# Designing an antibody against a bacterial MIP18 family-like domain

How does an antibody grip a surface where greasy side chains lie among charges? The site on this bacterial MIP18 family-like domain-containing protein is largely helical. Its aromatic and aliphatic groups cost little to strip of water, while its charged and polar groups need new partners when buried. All structures and outcomes here are computed, and none is measured.

Target: MTLKERIEDALRGVIDPGTKLDIMRMKLVRDILIDQDGGVNLTFRPASPVCPMAFKLCYDIKTAVQQVEGVKGVEVKVAGYDRADELMEVLKQAGNQ

Starting antibody Fv: VH: QVQLVQSGAEVKKPGSSVKVSCKASGGSSSVQLWSWVRQAPGQGLEWMGWIISKFFIENYAQKFQGRVIITADESSNTAYMELNSLKSEDTAVYYCAKAAYQKTPDGKTRTLVAAAIWGQGTMVTVSS VL: DIVLTQTPLSLPVSLGDQASISCRSSQSLLNSDGNNNLHWYLQKPGQSPKLLIYKASNRFSGVPDRFSGSGSGTDFTLKISRVEAEDLGVYFCSQNNLLRPTTFGAGTKLELK

In silico complex, binder last:
């Protein structure tokens, strides 16, 4: 499997606790880009601009991708969320390898 | 200036549970990230886990997964650590720690230090 | 898990000496934001740990300027320019990026000769 395919498989393991669906079926992750060095960029768009679980889901997304072998770091953009700037600040602190 | 005050020492039997509290007072903080770390007598520091309760984020060390529960009551500014199925090797001082933002070296942004401020510690002794 | 190896484990000094403590990481702690996720703590006898240095080289509030941190990637150093009695205790390095388990070095005991 390619690195991208392994990332997508890891993301299918991330479950929204409200819907019980994986976040890939819910289309919450878009624009997955992988650079030559194993750096990953993706966009998280929660189902609602006021989603109460957005921080947890985004943290779980970053964690799941970071744990995939060959991933050196994960940058997450947050779109369509009222507290996007606050969420991105918290994720920035969660660091990359 | 933020201070963390923990509940008092406890003596427990093997197989029981312990719940240690940690109350923050003084100063202010916008980040409610609580960590728990323990130190067995004469030993080093061992991270147990942390939470951000209001964001439903938690992370536990593999060793404690299934035995430790970390919670927080934001209205009372208090965190709790519960350790179940106690064994004699769980005898240790248990510390809470709280995150604080600090300026980055470039001075333009801030960075989070997860264990910036520590409580006084709570001795838990497990003996048969 | 990331292993942090401190040397020396015991560092006997006289007051006024310079002291240097090493921490080596099994993996790079350099984050993509340019910061190293390495912190230094002092635990004085009978007390809880206290933060001294965050992100490799930044002194925490109230920490005297005789303490300095340096290093990047896998090799880090804490230096004390003139040891005072209040500096005695155990120094720990620690790493934390909030995504992987936090780990600590085994500690370096700074003690009088």
């Amino acid at each position: 499997m390619t690195l991208k395919e392994r990332i997508e498989d890891a993301l299918r393991g991330v479950i929204d606790p409200g819907t019980k669906l994986d976040i890939m079926r819910m289309k919450l992750v878009r624009d997955i880009l992988i650079d030559q060095d194993g750096g990953v960029n993706l966009t998280f768009r929660p189902a609602s601009p006021v989603c109460p679980m957005a921080f947890k889901l985004c943290y779980d997304i970053k964690t799941a991708v970071q744990q995939v072998e060959g991933v050196k770091g994960v940058e997450v953009k947050v779109a369509g969320y009222d507290r996007a700037d606050e969420l991105m600040e918290v994720l920035k602190q969660a660091g990359n390898q | 200036q933020v201070q963390l005050v923990q509940s008092g020492a406890e003596v427990k039997k093997p197989g029981s549970s312990v719940k240690v509290s940690c109350k923050a007072s003084g100063g202010s903080s916008s980040v409610q990230l609580w960590s728990w770390v323990r130190q067995a007598p004469g030993q080093g520091l061992e991270w147990m886990g942390w939470i951000i309760s209001k964001f439903f984020i938690e992370n536990y060390a593999q060793k404690f997964q299934g035995r430790v529960i970390i919670t927080a009551d934001e209205s009372s500014n208090t965190a709790y650590m519960e350790l179940n199925s106690l064994k004699s090797e769980d005898t240790a001082v248990y510390y809470c720690a709280k995150a604080a933002y600090q300026k980055t070296p470039d001075g333009k942004t801030r960075t989070l230090v997860a264990a910036a401020i520590w409580g006084q510690g709570t001795m838990v002794t497990v003996s048969s | 898990d990331i292993v942090l190896t401190q040397t020396p484990l015991s560092l006997p000094v006289s007051l006024g000496d310079q002291a240097s403590i090493s921490c080596r990481s099994s993996q790079s702690l350099l984050n993509s934001d340019g910061n190293n996720n390495l912190h230094w703590y002092l635990q004085k006898p009978g007390q809880s740990p206290k933060l001294l240095i965050y992100k490799a080289s930044n002194r925490f509030s109230g920490v005297p300027d005789r303490f300095s941190g340096s290093g990047s990637g896998t090799d880090f150093t804490l230096k004390i320019s003139r040891v005072e009695a209040e500096d005695l205790g155990v120094y720990f390095c620690s790493q934390n990026n909030l995504l992987r388990p936090t780990t600590f070095g085994a500690g370096t005991k700074l003690e009088l000769k």

HC and LC mark the antibody's heavy and light chains, each numbered sequentially. Initially, HC W50, F55, F56 and I57 cover target M53, F55, K56 and Y59. CDR-H3 reaches target E89 and Q93, while the LC meets target Y59, K62, T63 and the C-terminal tail. The starting design is the first lead.

## Trial 1

Is HC F56G/Y101K/A114L predicted to strengthen binding?

Prediction: No, it probably weakens it greatly. No reliable pose emerges. In the current lead, HC F56 in CDR-H2 packs against target M53 and K56, whereas HC Y101 and A114 make little contact. Losing the ring is a plausible cause, though it is not tested alone.

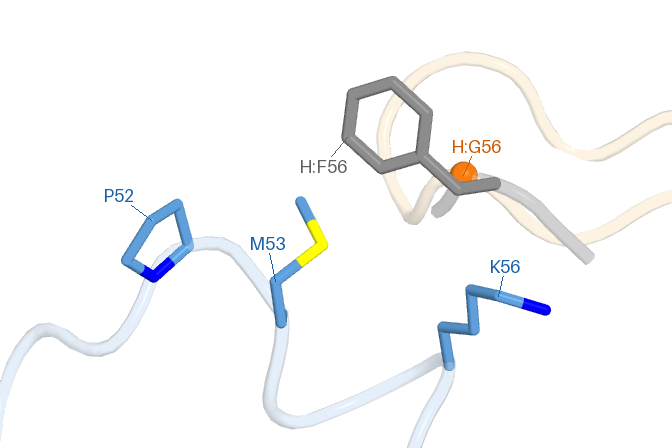
HC F56G near target P52, M53 and K56, with the old side chain gray, the new one orange and target residues blue. These views use one predicted model apiece and draw its polar contacts as dashes; the text counts only contacts that most of the models share.

## Trial 2

Does HC A114T with LC L30V/L99F help or hurt predicted binding?

Prediction: Helps, and this becomes the current lead. In CDR-L3, F99 keeps leucine's contacts with target Y59, K62, T63 and A94 and adds Q66, L91 and G95, suggesting that a broad ring suits this patch. HC T114 gains a hydrogen bond to target Q97, while LC V30 makes no steady contact. The replacements share the credit.

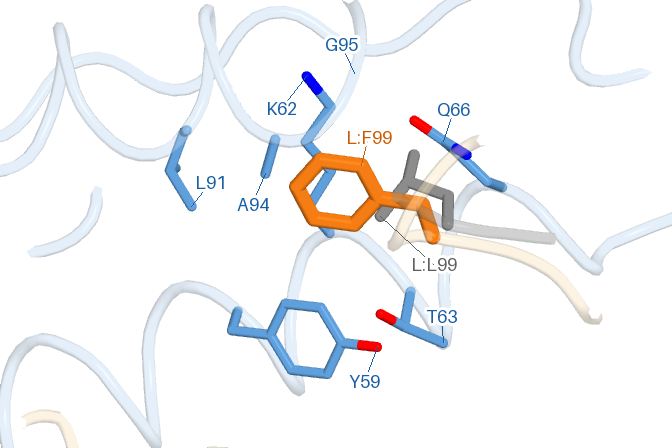
LC L99F among target Y59, K62, T63, Q66, L91, A94 and G95.

## Trial 3

Is LC H39Y/L98M/F99N predicted to be affinity-enhancing, affinity-reducing or neutral?

Prediction: Strongly affinity-reducing. The pose shifts. LC N99 trades the ring's broad packing for hydrogen bonds to target Q66 and the A94 backbone. LC Y39 loses histidine's bond to the target Q97 backbone, and LC M98 keeps only one of two backbone bonds. Any of these losses could contribute.

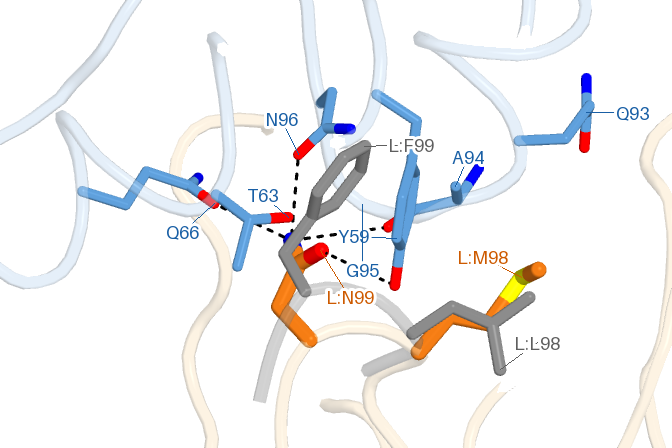
LC F99N and L98M near target Y59, T63, Q66, Q93 and A94.

## Trial 4

Should HC N59P/L112M with LC L98D strengthen binding in the model?

Prediction: No, it probably weakens it sharply. The complex cannot be placed with confidence. Proline cannot reproduce the hydrogen bond from HC N59 to target Y59, and aspartate puts a charge where LC L98 packs against target A94 and Q97. Either could outweigh the milder change at HC 112.

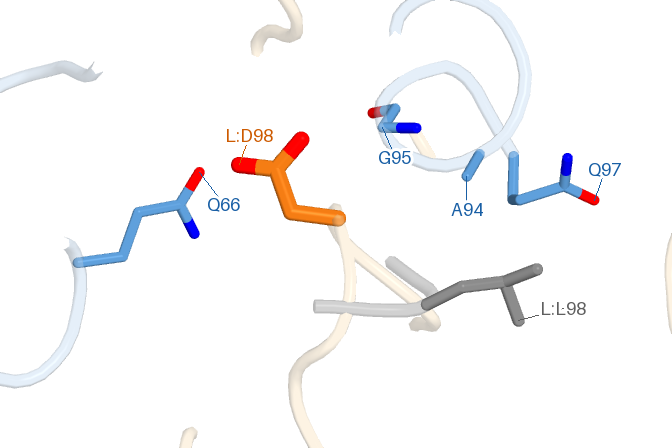
LC L98D laid onto the earlier pose, near target Q66, A94, G95 and Q97.

## Trial 5

Does HC F55R help or hurt modelled binding?

Prediction: Helps, giving a new lead. The CDR-H2 arginine still packs against target F55, but loses V90 and sits near the like-charged R83, so its own contacts do not explain the gain. The benefit may come from a shifted pose, in which HC V31 reaches target V90 and HC Y101 hydrogen-bonds to target E89.

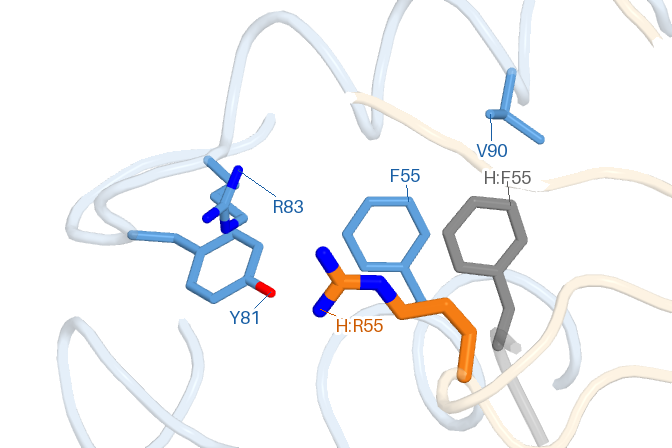
HC F55R near target F55, Y81, R83 and V90.

## Trial 6

How does HC R110K/L112R with LC N97H classify for predicted affinity: enhancing, reducing or neutral?

Prediction: Strongly reducing. No dependable pose is found. In the current lead, HC R110 forms a salt bridge with target E89, HC L112 bonds through its backbone to target Q93, and LC N97 rests on target A94. Lysine preserves charge but not arginine's geometry, one of several possible causes.

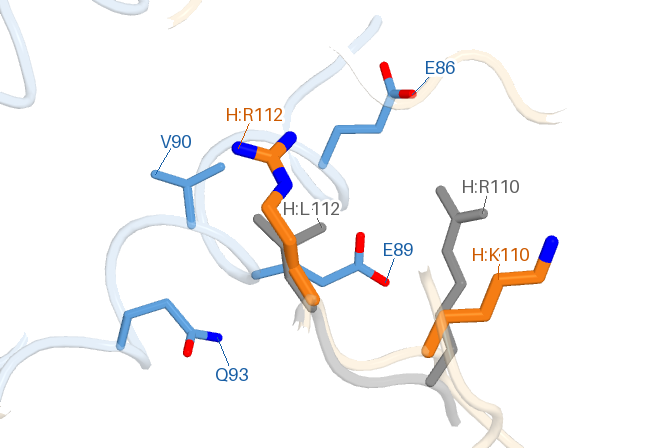
HC L112R and R110K laid onto the earlier pose, near target E86, E89, V90 and Q93.

## Trial 7

Is LC T102I predicted to tighten binding?

Prediction: No, it probably loosens it greatly. Neither side chain at this CDR-L3 position steadily touches the target, so the effect seems indirect. HC V31 loses target V90 and HC Y101 loses its bond to target E89, although HC R55 gains a salt bridge with target E86.

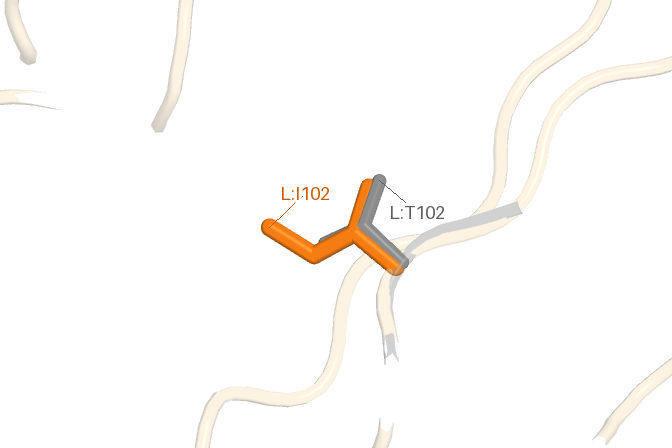
LC T102I, with the old binder laid onto the new pose and no target residue close enough to draw.

## Trial 8

Does HC L112T with LC Q27E/D33N help or hurt computed binding?

Prediction: Hurts badly. The model settles on no convincing pose. Both LC positions only graze the target in the current lead, while HC L112 makes a backbone bond to target Q93. A β-branched threonine might distort CDR-H3, but the contacts identify no clear cause.

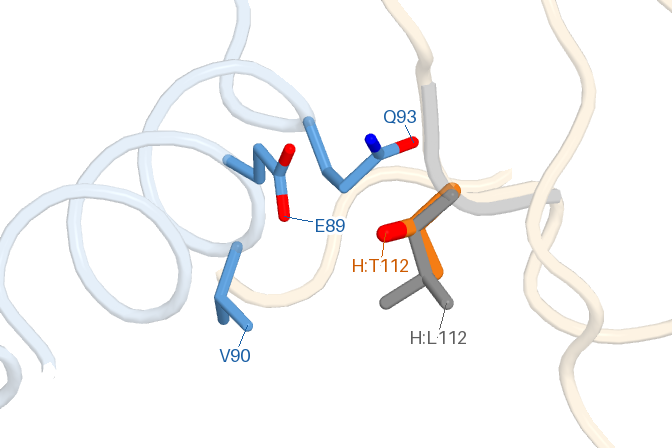
HC L112T laid onto the earlier pose, near target E89, V90 and Q93.

## Trial 9

Is HC I57L/A99S with LC T102I expected to enhance affinity, reduce it or leave it unchanged?

Prediction: Affinity-enhancing, and all three carry forward into the current lead. HC L57 keeps target F55 and Y59 but releases K56. HC S99 and LC I102 make no steady contact, while CDR-H1 gains backbone bonds from S29 to target R83 and V31 to target E86. Since LC T102I hurts alone, its effect apparently depends on the accompanying replacements.

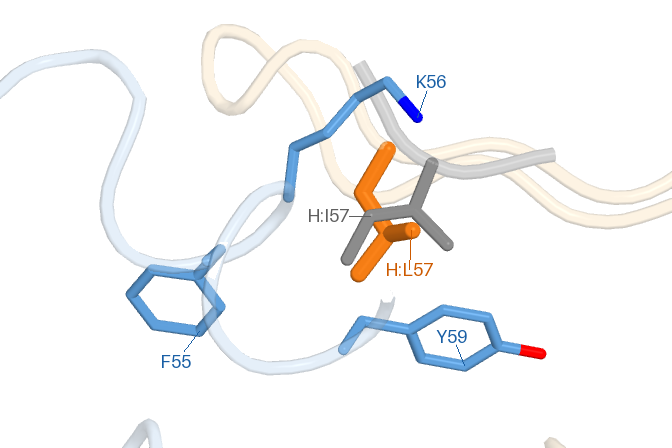
HC I57L beside target F55, K56 and Y59.

## Trial 10

Is HC N59F with LC N31L/S32H likely to strengthen modelled binding?

Prediction: No, it probably weakens it substantially. HC F59 loses the hydrogen bond to target Y59. LC L31 packs against target Q93 and A94 but cannot keep asparagine's bond to the K92 backbone, and LC H32 only brushes the target. Added bulk seems a poor exchange for well-placed amides.

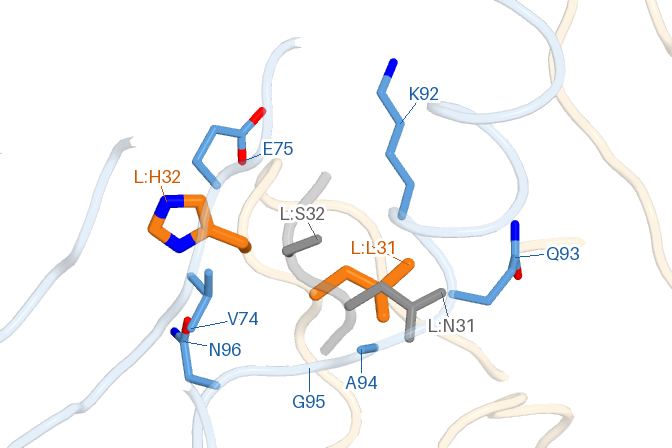
LC N31L and S32H near target V74, K92, Q93, A94 and N96.

## Trial 11

Does HC L112Q help or hurt predicted binding?

Prediction: Hurts considerably. Leucine packs against target V90 and makes a backbone bond to E89, whereas glutamine only grazes target Q97. The pose shifts and both CDR-H1 backbone bonds disappear. Glutamine has the same backbone, so leucine's nonpolar fit probably helps hold the loop in place.

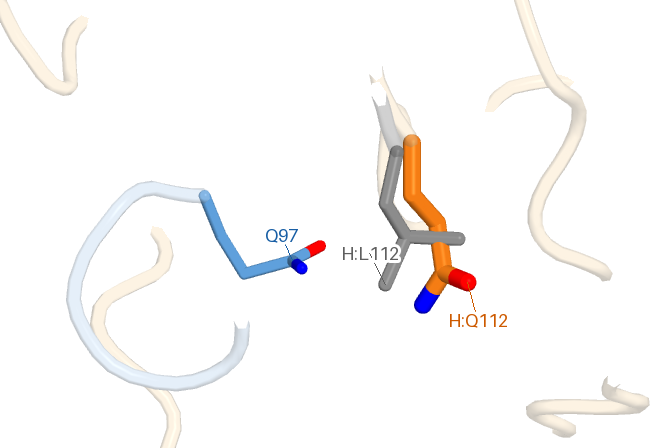
HC L112Q near target Q97, with the old binder laid onto the new pose.

## Trial 12

Is LC F99Q affinity-enhancing, affinity-reducing or neutral in the model?

Prediction: Affinity-reducing. Glutamine keeps target Y59 and A94 and hydrogen-bonds to T63 and Q66, but loses K62 and L91. HC W50 and N59 also lose target Y59. As with asparagine earlier, polar bonds appear not to repay the ring's packing.

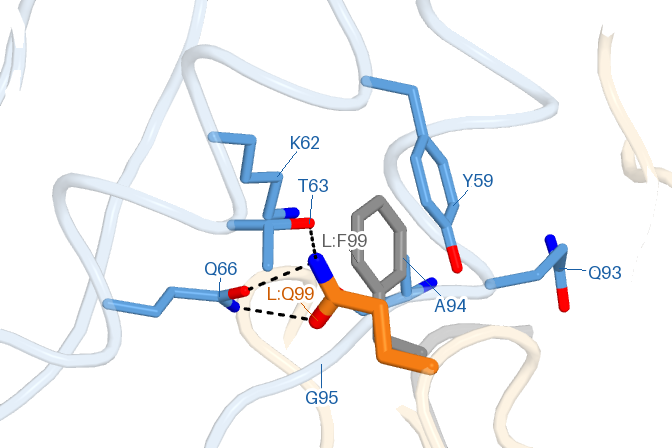
LC F99Q among target Y59, K62, T63, Q66 and A94.

## Trial 13

Is HC V31A/W50V/Y101H expected to strengthen binding?

Prediction: No, it probably weakens it severely. No trustworthy pose results. In the current lead, HC V31 packs against target F55 and E86, HC W50 rests on target Y59, and HC Y101 is peripheral. Shrinking two packing residues together may leave the target's aromatics poorly covered.

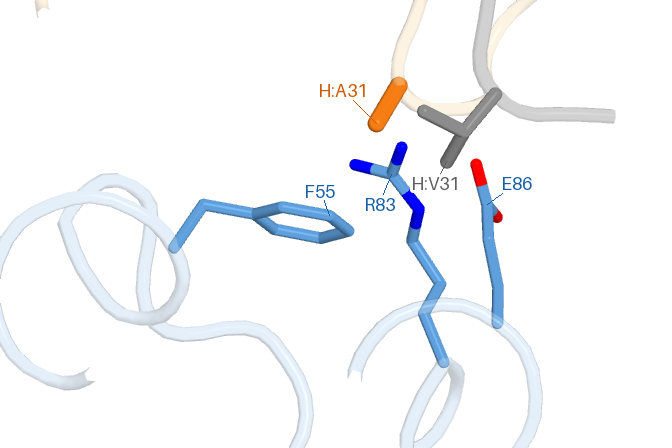
HC V31A near target F55, R83 and E86.

## Trial 14

Does HC T111Y with LC D33I/N97W help or hurt modelled binding?

Prediction: Hurts greatly. The pose becomes uncertain. Large rings replace HC T111, which hydrogen-bonds to target E89, and LC N97, which lies against target A94. Isoleucine removes the LC D33 charge beside target K92. Crowding and lost polar partners are both plausible causes.

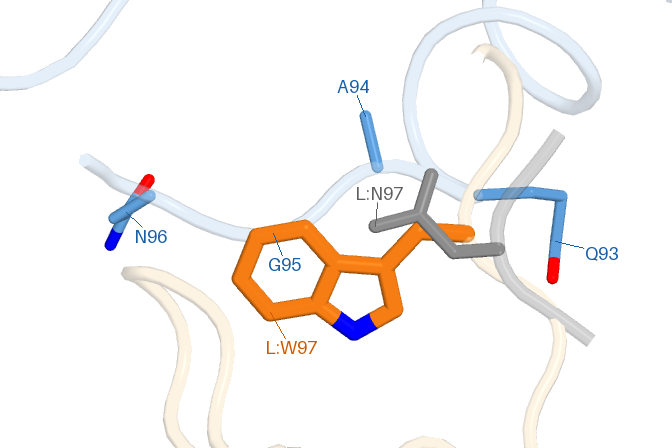
LC N97W laid onto the earlier pose, near target Q93, A94, G95 and N96.

## Trial 15

Is HC T111K predicted to enhance affinity, reduce it or be neutral?

Prediction: Affinity-reducing. Threonine hydrogen-bonds to target E89, while lysine scarcely reaches it despite the opposite charge. A short, well-placed donor seems to suit this spot better than a long, flexible cation.

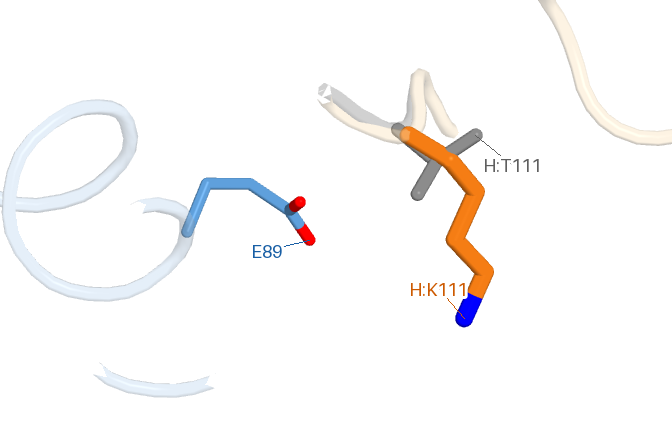
HC T111K beside target E89.

## What this target wants

The best design comes from trial 9 and is predicted to bind far better than the start, with a confidently modelled interface. It carries HC F55R/I57L/A99S/A114T and LC L30V/L99F/T102I.

Final design: VH: QVQLVQSGAEVKKPGSSVKVSCKASGGSSSVQLWSWVRQAPGQGLEWMGWIISKRFLENYAQKFQGRVIITADESSNTAYMELNSLKSEDTAVYYCAKSAYQKTPDGKTRTLVTAAIWGQGTMVTVSS VL: DIVLTQTPLSLPVSLGDQASISCRSSQSLVNSDGNNNLHWYLQKPGQSPKLLIYKASNRFSGVPDRFSGSGSGTDFTLKISRVEAEDLGVYFCSQNNLFRPITFGAGTKLELK

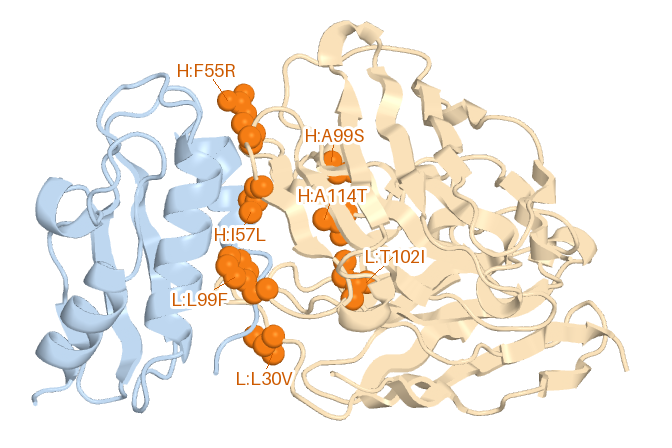
The final complex, with the target pale blue, the binder pale orange and side chains that differ from the start as orange spheres.

The predictions favor nonpolar cover for the target's hydrophobic groups. Single replacements support phenylalanine at LC 99, against target Y59, K62, L91 and A94, and leucine at HC 112, against target V90. With less direct evidence, they favor keeping HC V31, W50, F56 and L57 over target M53, F55 and Y59. HC 55 is an exception, where arginine outperforms phenylalanine.

Around this core, the predictions favor compact hydrogen-bonding residues: HC T111 for target E89 and, less certainly, HC N59 for target Y59 and LC N31 for the target K92 backbone. HC R110 supplies a salt bridge to target E86. They disfavor amides at LC 99 or HC 112, lysine at HC 111, and combinations that shrink packing residues or enlarge small polar ones. Even positions off the interface, such as LC 102, need checking in each new combination.